How does a small helical protein hold on to a surface made largely of greasy side chains and edged with charges? It has to bury the hydrocarbon closely without stranding polar groups away from water. That was the problem posed by this site on IscR, a bacterial helix-turn-helix transcriptional regulator.

The target sequence was: MISRTSAYAIQLLCYLAEKEEKEREKSKGVFEPVFVYDIADKVGVPRNFLSKIAVVLAKKGILGSQKGPKGGVFLKVSPDKITLYDICEIFGENILKSDCILGNPQCGDSVACPMHNFWKKERERFLDYLRKTTISKLISKK

The starting binder, a three-helix miniprotein of 77 residues, was: SPAATARRHAAALRRYLDMPDLGEGYTPADRREARRVLREAARFWMDEFRRRGGDGDFSPEERLAFMVFAQASLVFQ

This is the structural model for those sequences.
Amino acid sequence: MISRTSAYAIQLLCYLAEKEEKEREKSKGVFEPVFVYDIADKVGVPRNFLSKIAVVLAKKGILGSQKGPKGGVFLKVSPDKITLYDICEIFGENILKSDCILGNPQCGDSVACPMHNFWKKERERFLDYLRKTTISKLISKK
Amino acid sequence: SPAATARRHAAALRRYLDMPDLGEGYTPADRREARRVLREAARFWMDEFRRRGGDGDFSPEERLAFMVFAQASLVFQ
């Protein structure tokens, strides 16, 4: 239901959130940034694509970055405060923009689209899931 | 049968959804063909919803096929 851009962003954030959780358990407050290319290799996402996603997330204040040989990216926002809805908003997901599955600007007219009421209900269920699901919730589901 | 037709449209659309997205998007030819399949699937679903009264009593297989159609519609339109 969402683009690969948002899906890759979620994977990036989940990776960082899991790493922070593990480091908090072992080292108590010693968190190392992670190089975006290393994350891309680990999760199987194209390196340049994930780098562009990381730049956007940094501009939105979700990621911080550090230069140098021990540099990389890190979370600036707690994983329990980042919803999947927030990520979909950042990347302009089509499911957020219109009630109409066929892209009709006049989507409120059920006579023109016999699927309108069924899709509206399914869409709202999915949007509710996005609003309620945080990055923390995703990594705890394992 | 309607379920078999729904399954065939879903399989065709999934082929395009599963193509690699290397940050450049789909080729114009692939996007054009995906949109053609999408229009065929849209006609099928419009007819099914009209026939069944809008809310439809769809099997789990048909619901899964509709969700593939919905995903393709969001991606390729």

All structures and binding effects here were computed, not measured, and may be mistaken. Each trial made two substitutions in the binder and was compared with the parent sequence, the best design up to that point.

## Trial 1: Pro20 and Phe66

We began with alanine in place of Pro20, which grazed the target's Arg4, and leucine in place of Phe66, which lay against its Met115 and Phe118. Predicted binding was essentially unchanged, and the parent sequence stayed. Ala20 made no lasting contact, while Leu66 touched the target's Ile101 and Phe118. Leucine apparently supplied enough hydrocarbon to stand in for the ring.

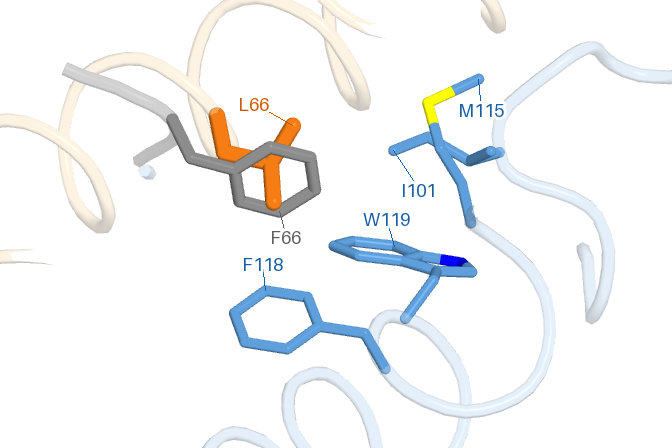
Leucine in place of Phe66 near the target's Ile101, Met115, Phe118 and Trp119, with the old side chain gray, the new one orange and target residues blue. Throughout, dashed lines are the polar contacts of just the one model drawn; a bond that most other predictions lack is treated as absent in the text.

## Trial 2: Phe66 and Phe69

Next came tyrosine in place of Phe66 and leucine in place of Phe69, a third-helix neighbor resting on the target's Ile101 and Met115. The pair was predicted to weaken binding greatly and was dropped. No reliable complex emerged. Burying a hydroxyl or shrinking a ring could each have been costly.

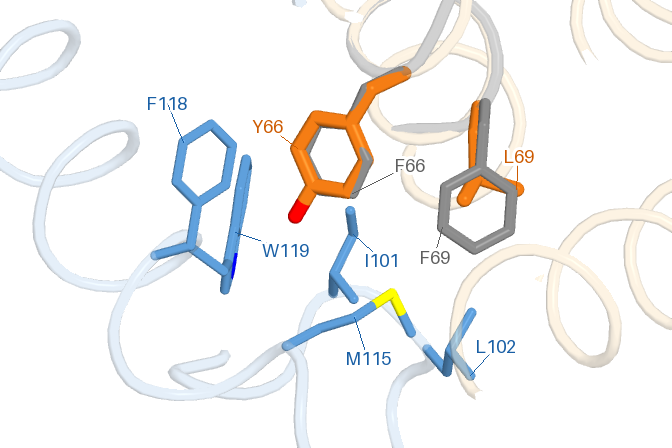
Tyrosine in place of Phe66 and leucine in place of Phe69, by the target's Ile101, Met115 and Phe118.

## Trial 3: Phe49 and Ala70

Here we had leucine in place of Phe49, which covered the target's Pro114, Met115 and Phe118, and tyrosine in place of Ala70, which met its Met1, Ile101 and Trp119. This variant underperformed in silico and was set aside. The binder shifted, Leu49 no longer reached Pro114, and the binder's Ser73 lost its hydrogen bond to the target's Ile101 backbone. A large ring may have crowded a space suited to a methyl group.

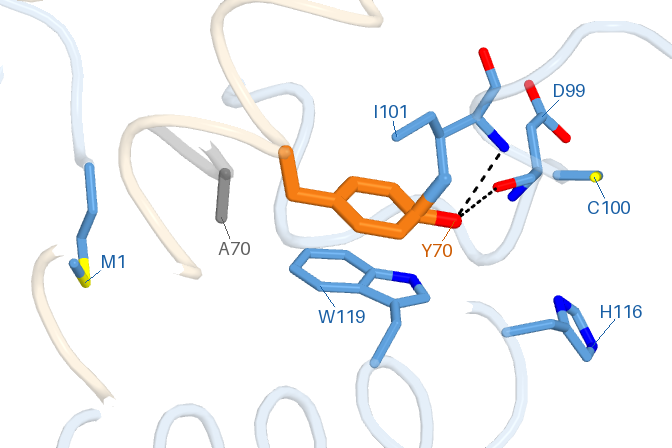
Tyrosine in place of Ala70, near the target's Met1, Ile101 and Trp119.

## Trial 4: Gly23 and Leu74

This trial put tyrosine in place of Gly23, a loop residue brushing the target's Phe49, and phenylalanine in place of Leu74, which sat against its Asn94, Ile95 and Trp119. The predicted effect was neutral, so neither was kept. Tyr23 only skimmed the target's Lys52. Phe74 retained leucine's contacts, including a backbone hydrogen bond to Asn94, and added the target's Ile101. There seemed to be room for a ring, but little reward.

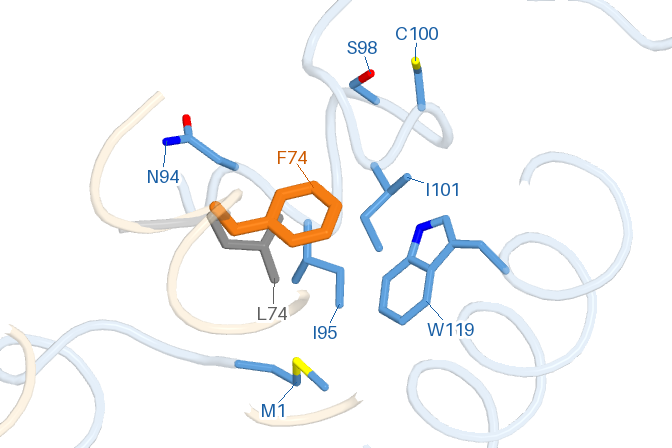
Phenylalanine in place of Leu74, among the target's Asn94, Ile95, Ile101 and Trp119.

## Trial 5: Arg50 and Phe69

Then came glutamine in place of Arg50, which leaned on the target's Pro114, and alanine in place of Phe69, over its Ile101 and Met115. The variant was predicted to bind far more weakly and was discarded. Its placement on the target was uncertain. Both variants with a smaller residue at 69 had fared badly, suggesting that the ring mattered, though each carried a second change.

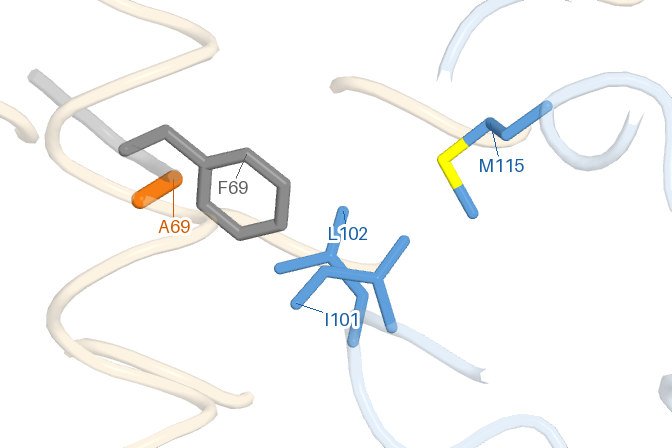
Alanine in place of Phe69, beside the target's Ile101, Leu102 and Met115.

## Trial 6: Ser73 and Gln77

We next saw histidine in place of Ser73, which hydrogen-bonded to the target's Ile101 backbone, and tyrosine in place of Gln77, which skirted the same loop. The predicted effect was negative, and the parent sequence remained. His73 preserved the bond and reached the target's Leu102, but Tyr77 found no stable partner and the binder's Phe69 left the target's Met115. The added bulk may have disturbed nearby packing.

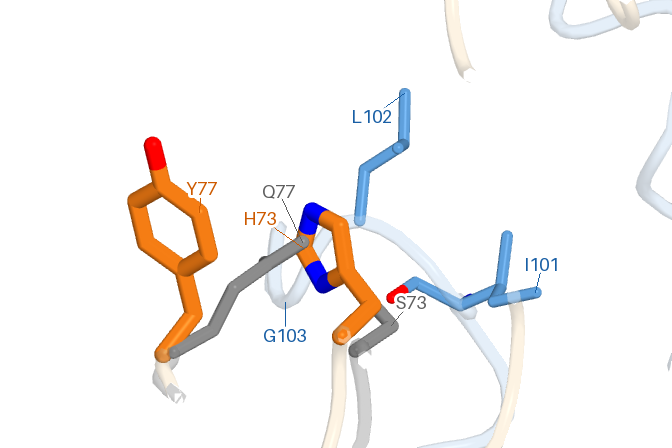
Histidine in place of Ser73 and tyrosine in place of Gln77, along the target's Ile101, Leu102 and Gly103.

## Trial 7: Phe49 and Gln77

This pair was tryptophan in place of Phe49, on the target's Pro114, Met115 and Phe118, and tryptophan in place of Gln77, at the edge of its Ile101 loop. It underperformed in silico and went no further. Trp49 kept the same partners, while Trp77 touched the target's Leu102 and hydrogen-bonded to its Ile101 backbone. The binder's Arg63 slipped off the target's Phe118, but the contacts offered no clear explanation.

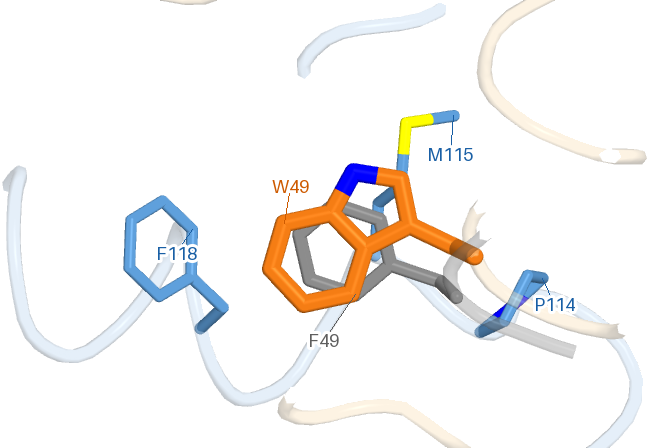
Tryptophan in place of Phe49, against the target's Pro114, Met115 and Phe118.

## Trial 8: Pro20 and Leu22

In the first helix came alanine in place of Pro20 again, with phenylalanine in place of Leu22; the old residues lightly touched the target's Arg4 and Pro46, respectively. Binding was predicted to stay about level, leaving the parent sequence in place. Phe22 settled on the target's Tyr8 and Phe49, and the binder's Asp18 formed a salt bridge with Arg4. Losing the hydrogen bond from the binder's Leu74 to the target's Asn94 may have offset those gains.

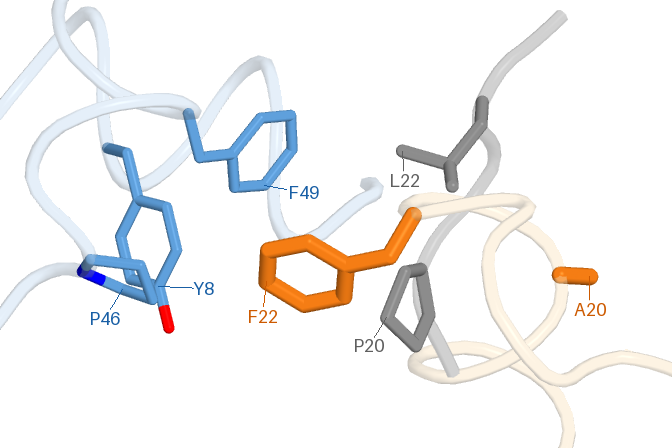
Phenylalanine in place of Leu22 and alanine in place of Pro20, with the old binder laid onto the new pose near the target's Tyr8, Pro46 and Phe49.

## Trial 9: Ala42 and Phe49

The second helix received methionine in place of Ala42, which scarcely reached the target's Leu102 and Met115, and leucine in place of Phe49, on its Pro114, Met115 and Phe118. Together they were predicted to strengthen binding, and this became the parent sequence. Met42 rested on Leu102, Leu49 kept the ring's partners, and the binder's Trp45 and Met67 gained the target's Met115 and Phe126, respectively. Methionine plausibly bridged a gap that alanine could not. Leu49 had also appeared in trial 3, so its worth could not be separated from its companion's.

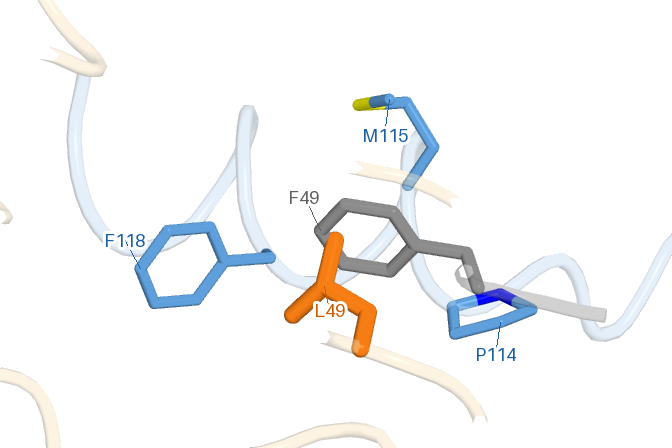
Leucine in place of Phe49, facing the target's Pro114, Met115 and Phe118.

## Trial 10: Phe66 and Ala70

Now came isoleucine in place of Phe66, which by then touched the target's Met115, Phe118, Trp119 and Glu122, and arginine in place of Ala70, against its Ile101 and Trp119. The predicted effect was strongly negative, and both were abandoned. The binder had no dependable modelled position. A long, charged side chain probably suited alanine's tight, greasy space poorly, though isoleucine may have shared the blame.

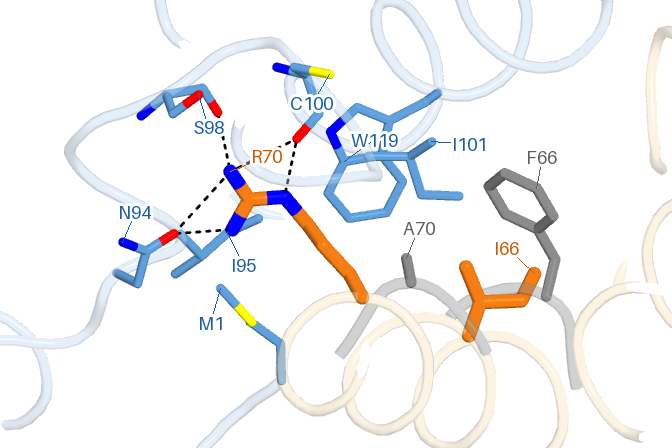
Arginine in place of Ala70 and isoleucine in place of Phe66, near the target's Ile95, Ile101 and Trp119.

## Trial 11: Tyr26 and Gly54

Two loops changed, with phenylalanine in place of Tyr26, which had no persistent target contact, and tryptophan in place of Gly54, which hovered by the target's Pro114 and Phe118. The variant outperformed the parent sequence in silico and replaced it. Phe26 stayed clear, whereas Trp54 spread across the target's Pro114, Asn117, Phe118 and Lys121. Covering that surface with a broad ring was the likelier source of the gain, although it was never tested alone.

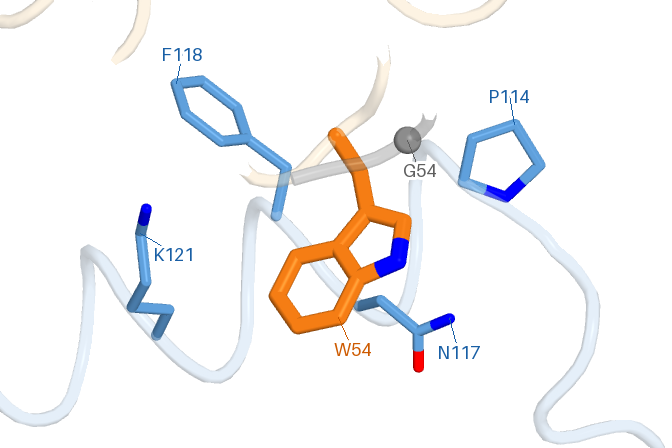
Tryptophan in place of Gly54, over the target's Pro114, Asn117, Phe118 and Lys121.

## Trial 12: Phe66 and Met67

We then had methionine in place of Phe66, beside the target's Phe118 and Trp119, and glutamate in place of Met67, which lay on its Trp119, Glu122 and Phe126. Binding was predicted to weaken sharply, so the parent sequence stood. No trustworthy arrangement was found. Glutamate would have brought a negative charge among aromatic rings and near Glu122, perhaps compounding the loss of Phe66.

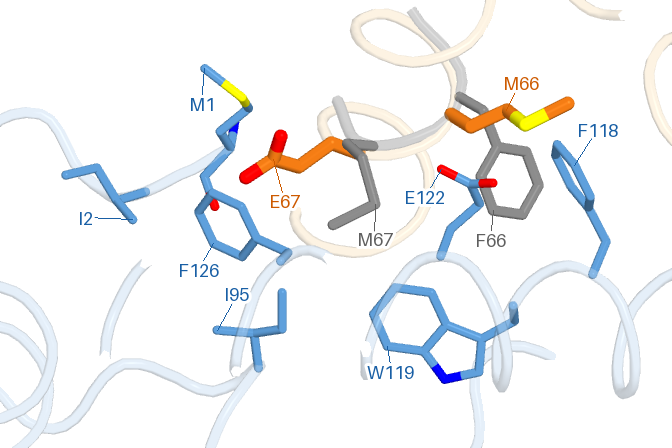
Glutamate in place of Met67 and methionine in place of Phe66, laid onto the earlier design's pose by the target's Phe118, Trp119, Glu122 and Phe126.

## Trial 13: Pro20 and Val75

This trial brought valine in place of Pro20, now without a regular target contact, and glutamine in place of Val75, which just brushed the target's Asn94. The variant was predicted to bind more tightly and became the parent sequence. Neither new side chain engaged the target appreciably, so their contacts did not explain the gain. Any benefit was probably indirect: the binder's Asp21 gained a hydrogen bond to the target's Thr5 backbone, and the backbone of its Gln71 gained one to Asn94.

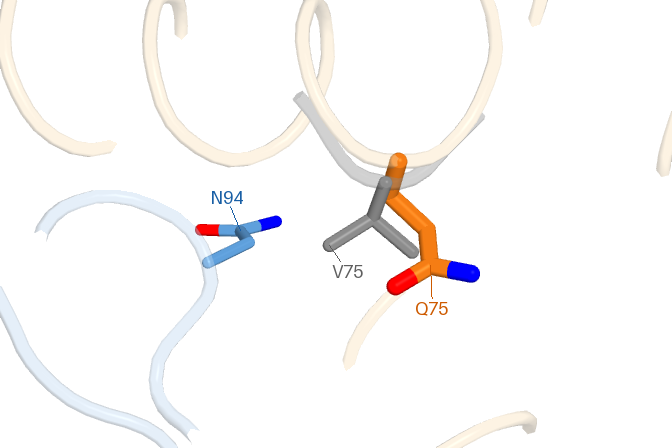
Glutamine in place of Val75, near the target's Asn94.

## Trial 14: Leu49 and Phe66

Next were methionine in place of Leu49, on the target's Pro114, Met115 and Phe118, and methionine in place of Phe66, which spanned its Ile101, Met115, Phe118, Trp119 and Glu122. This design underperformed badly in silico and was not retained. Met49 lost Pro114, Met66 held only Phe118, and the binder's Trp54 came away from the target's Asn117, Phe118 and Lys121. The flexible chains seemed unable to brace the hydrophobic cluster as their predecessors had.

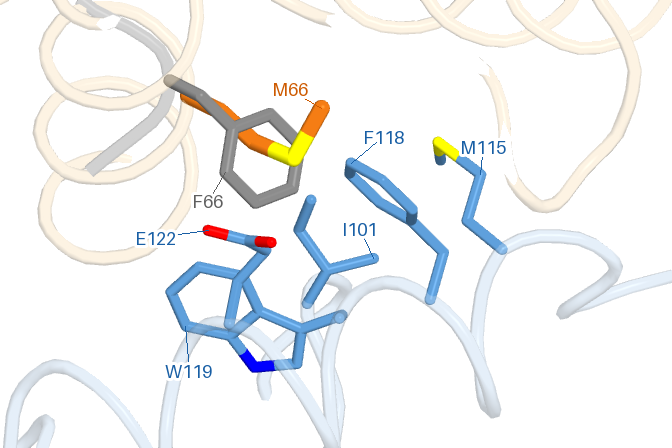
Methionine in place of Phe66, with the target's Ile101, Met115, Phe118, Trp119 and Glu122.

## Trial 15: Phe66 and Gln71

Here the substitutions were lysine in place of Phe66, central to that cluster, and isoleucine in place of Gln71, whose backbone bonded to the target's Asn94. They were predicted to weaken binding severely, and neither survived. The complex could not be modelled with confidence. Burying lysine's charge among hydrophobic residues was a plausible cause, though the change at 71 could also have contributed.

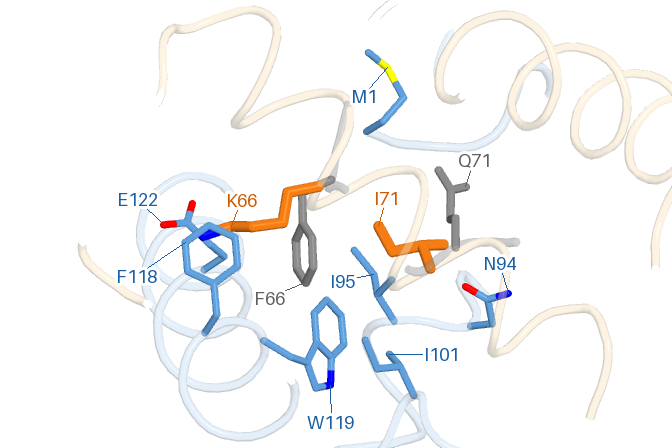
Isoleucine in place of Gln71 and lysine in place of Phe66, laid onto the earlier design's pose near the target's Asn94, Ile101, Phe118 and Trp119.

## Trial 16: Met46 and Gln71

We moved to tryptophan in place of Met46, which touched the target's Met115, and leucine in place of Gln71, beside its Asn94. Predicted binding was far weaker, and the parent sequence held. Again there was no credible pose. Tryptophan may have been too bulky, or position 71 may have preferred a polar residue. Gln71 bonded through its backbone, so that contact alone did not explain the loss.

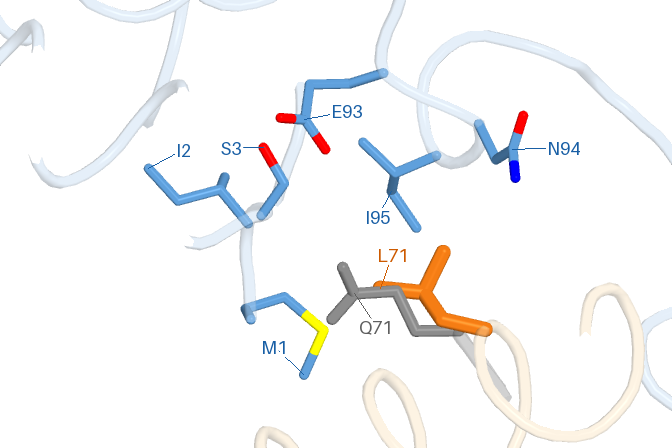
Leucine in place of Gln71, near the target's Met1, Glu93, Asn94 and Ile95.

## Trial 17: Met42 and Met46

This trial placed lysine in place of Met42, which rested on the target's Leu102, and valine in place of Met46, on its Met115. The predicted effect was negative, and the pair was rejected. Lys42 still touched Leu102, but Val46 hardly reached Met115. A charge beside leucine and a shortened side chain could each have made the packing less favorable.

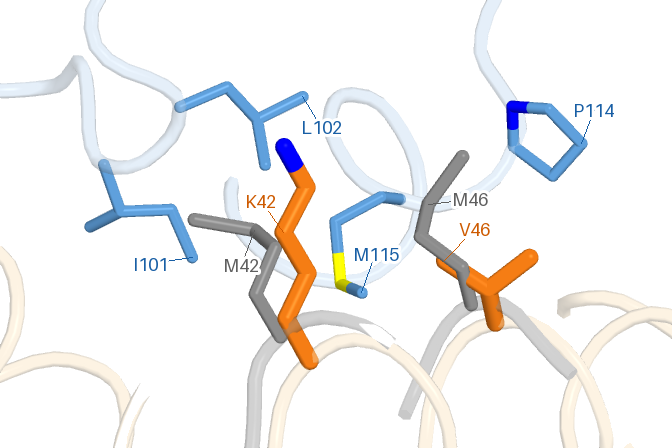
Lysine in place of Met42 and valine in place of Met46, near the target's Leu102 and Met115.

## What the target asked of a binder

The best design came from trial 13, carried Val20, Phe26, Met42, Leu49, Trp54 and Gln75, and was predicted to bind far more tightly than the starting binder.

Its sequence was: SPAATARRHAAALRRYLDMVDLGEGFTPADRREARRVLREAMRFWMDELRRRGWDGDFSPEERLAFMVFAQASLQFQ

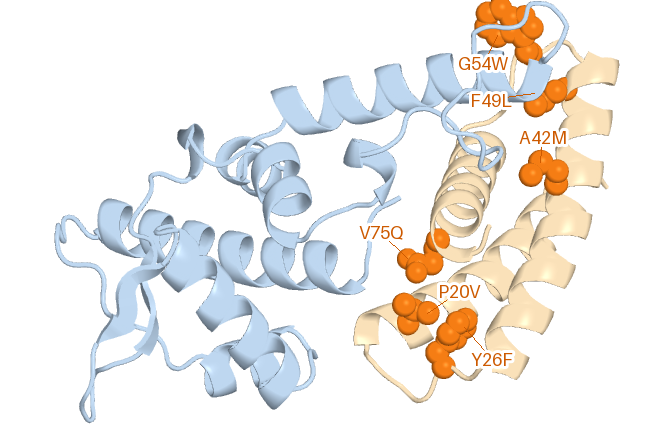
The whole final complex, with the target pale blue, the binder pale orange and the side chains that differ from the start as orange spheres.

Because substitutions came in pairs, lessons about single positions remained inferences. The predictions favored a continuous hydrophobic face over the target's Ile101, Met115, Phe118 and Trp119. On the binder's third helix, that meant phenylalanines at 66 and 69, a small residue at 70, methionine at 67, and leucine or phenylalanine at 74. Leucine was the only replacement tolerated at 66, and only in the starting design. The binder's Met42, Met46 and Leu49 extended this face, and Trp54 covered its edge from the target's Pro114 to Lys121.

Around the rim, the favored design made polar contacts: the binder's Asp18 with the target's Arg4, Asp21 with Thr5, Arg63 with Glu122, Ser73 with the Ile101 backbone, and the Gln71 backbone with Asn94. The predictions disfavored variants with charges at binder positions 42, 66, 67 or 70, smaller residues at 69, added bulk at 70 or 73, or hydrophobic replacements at 71. Overall, they favored reaching uncovered hydrophobic surface at the margins while preserving the close fit at the center.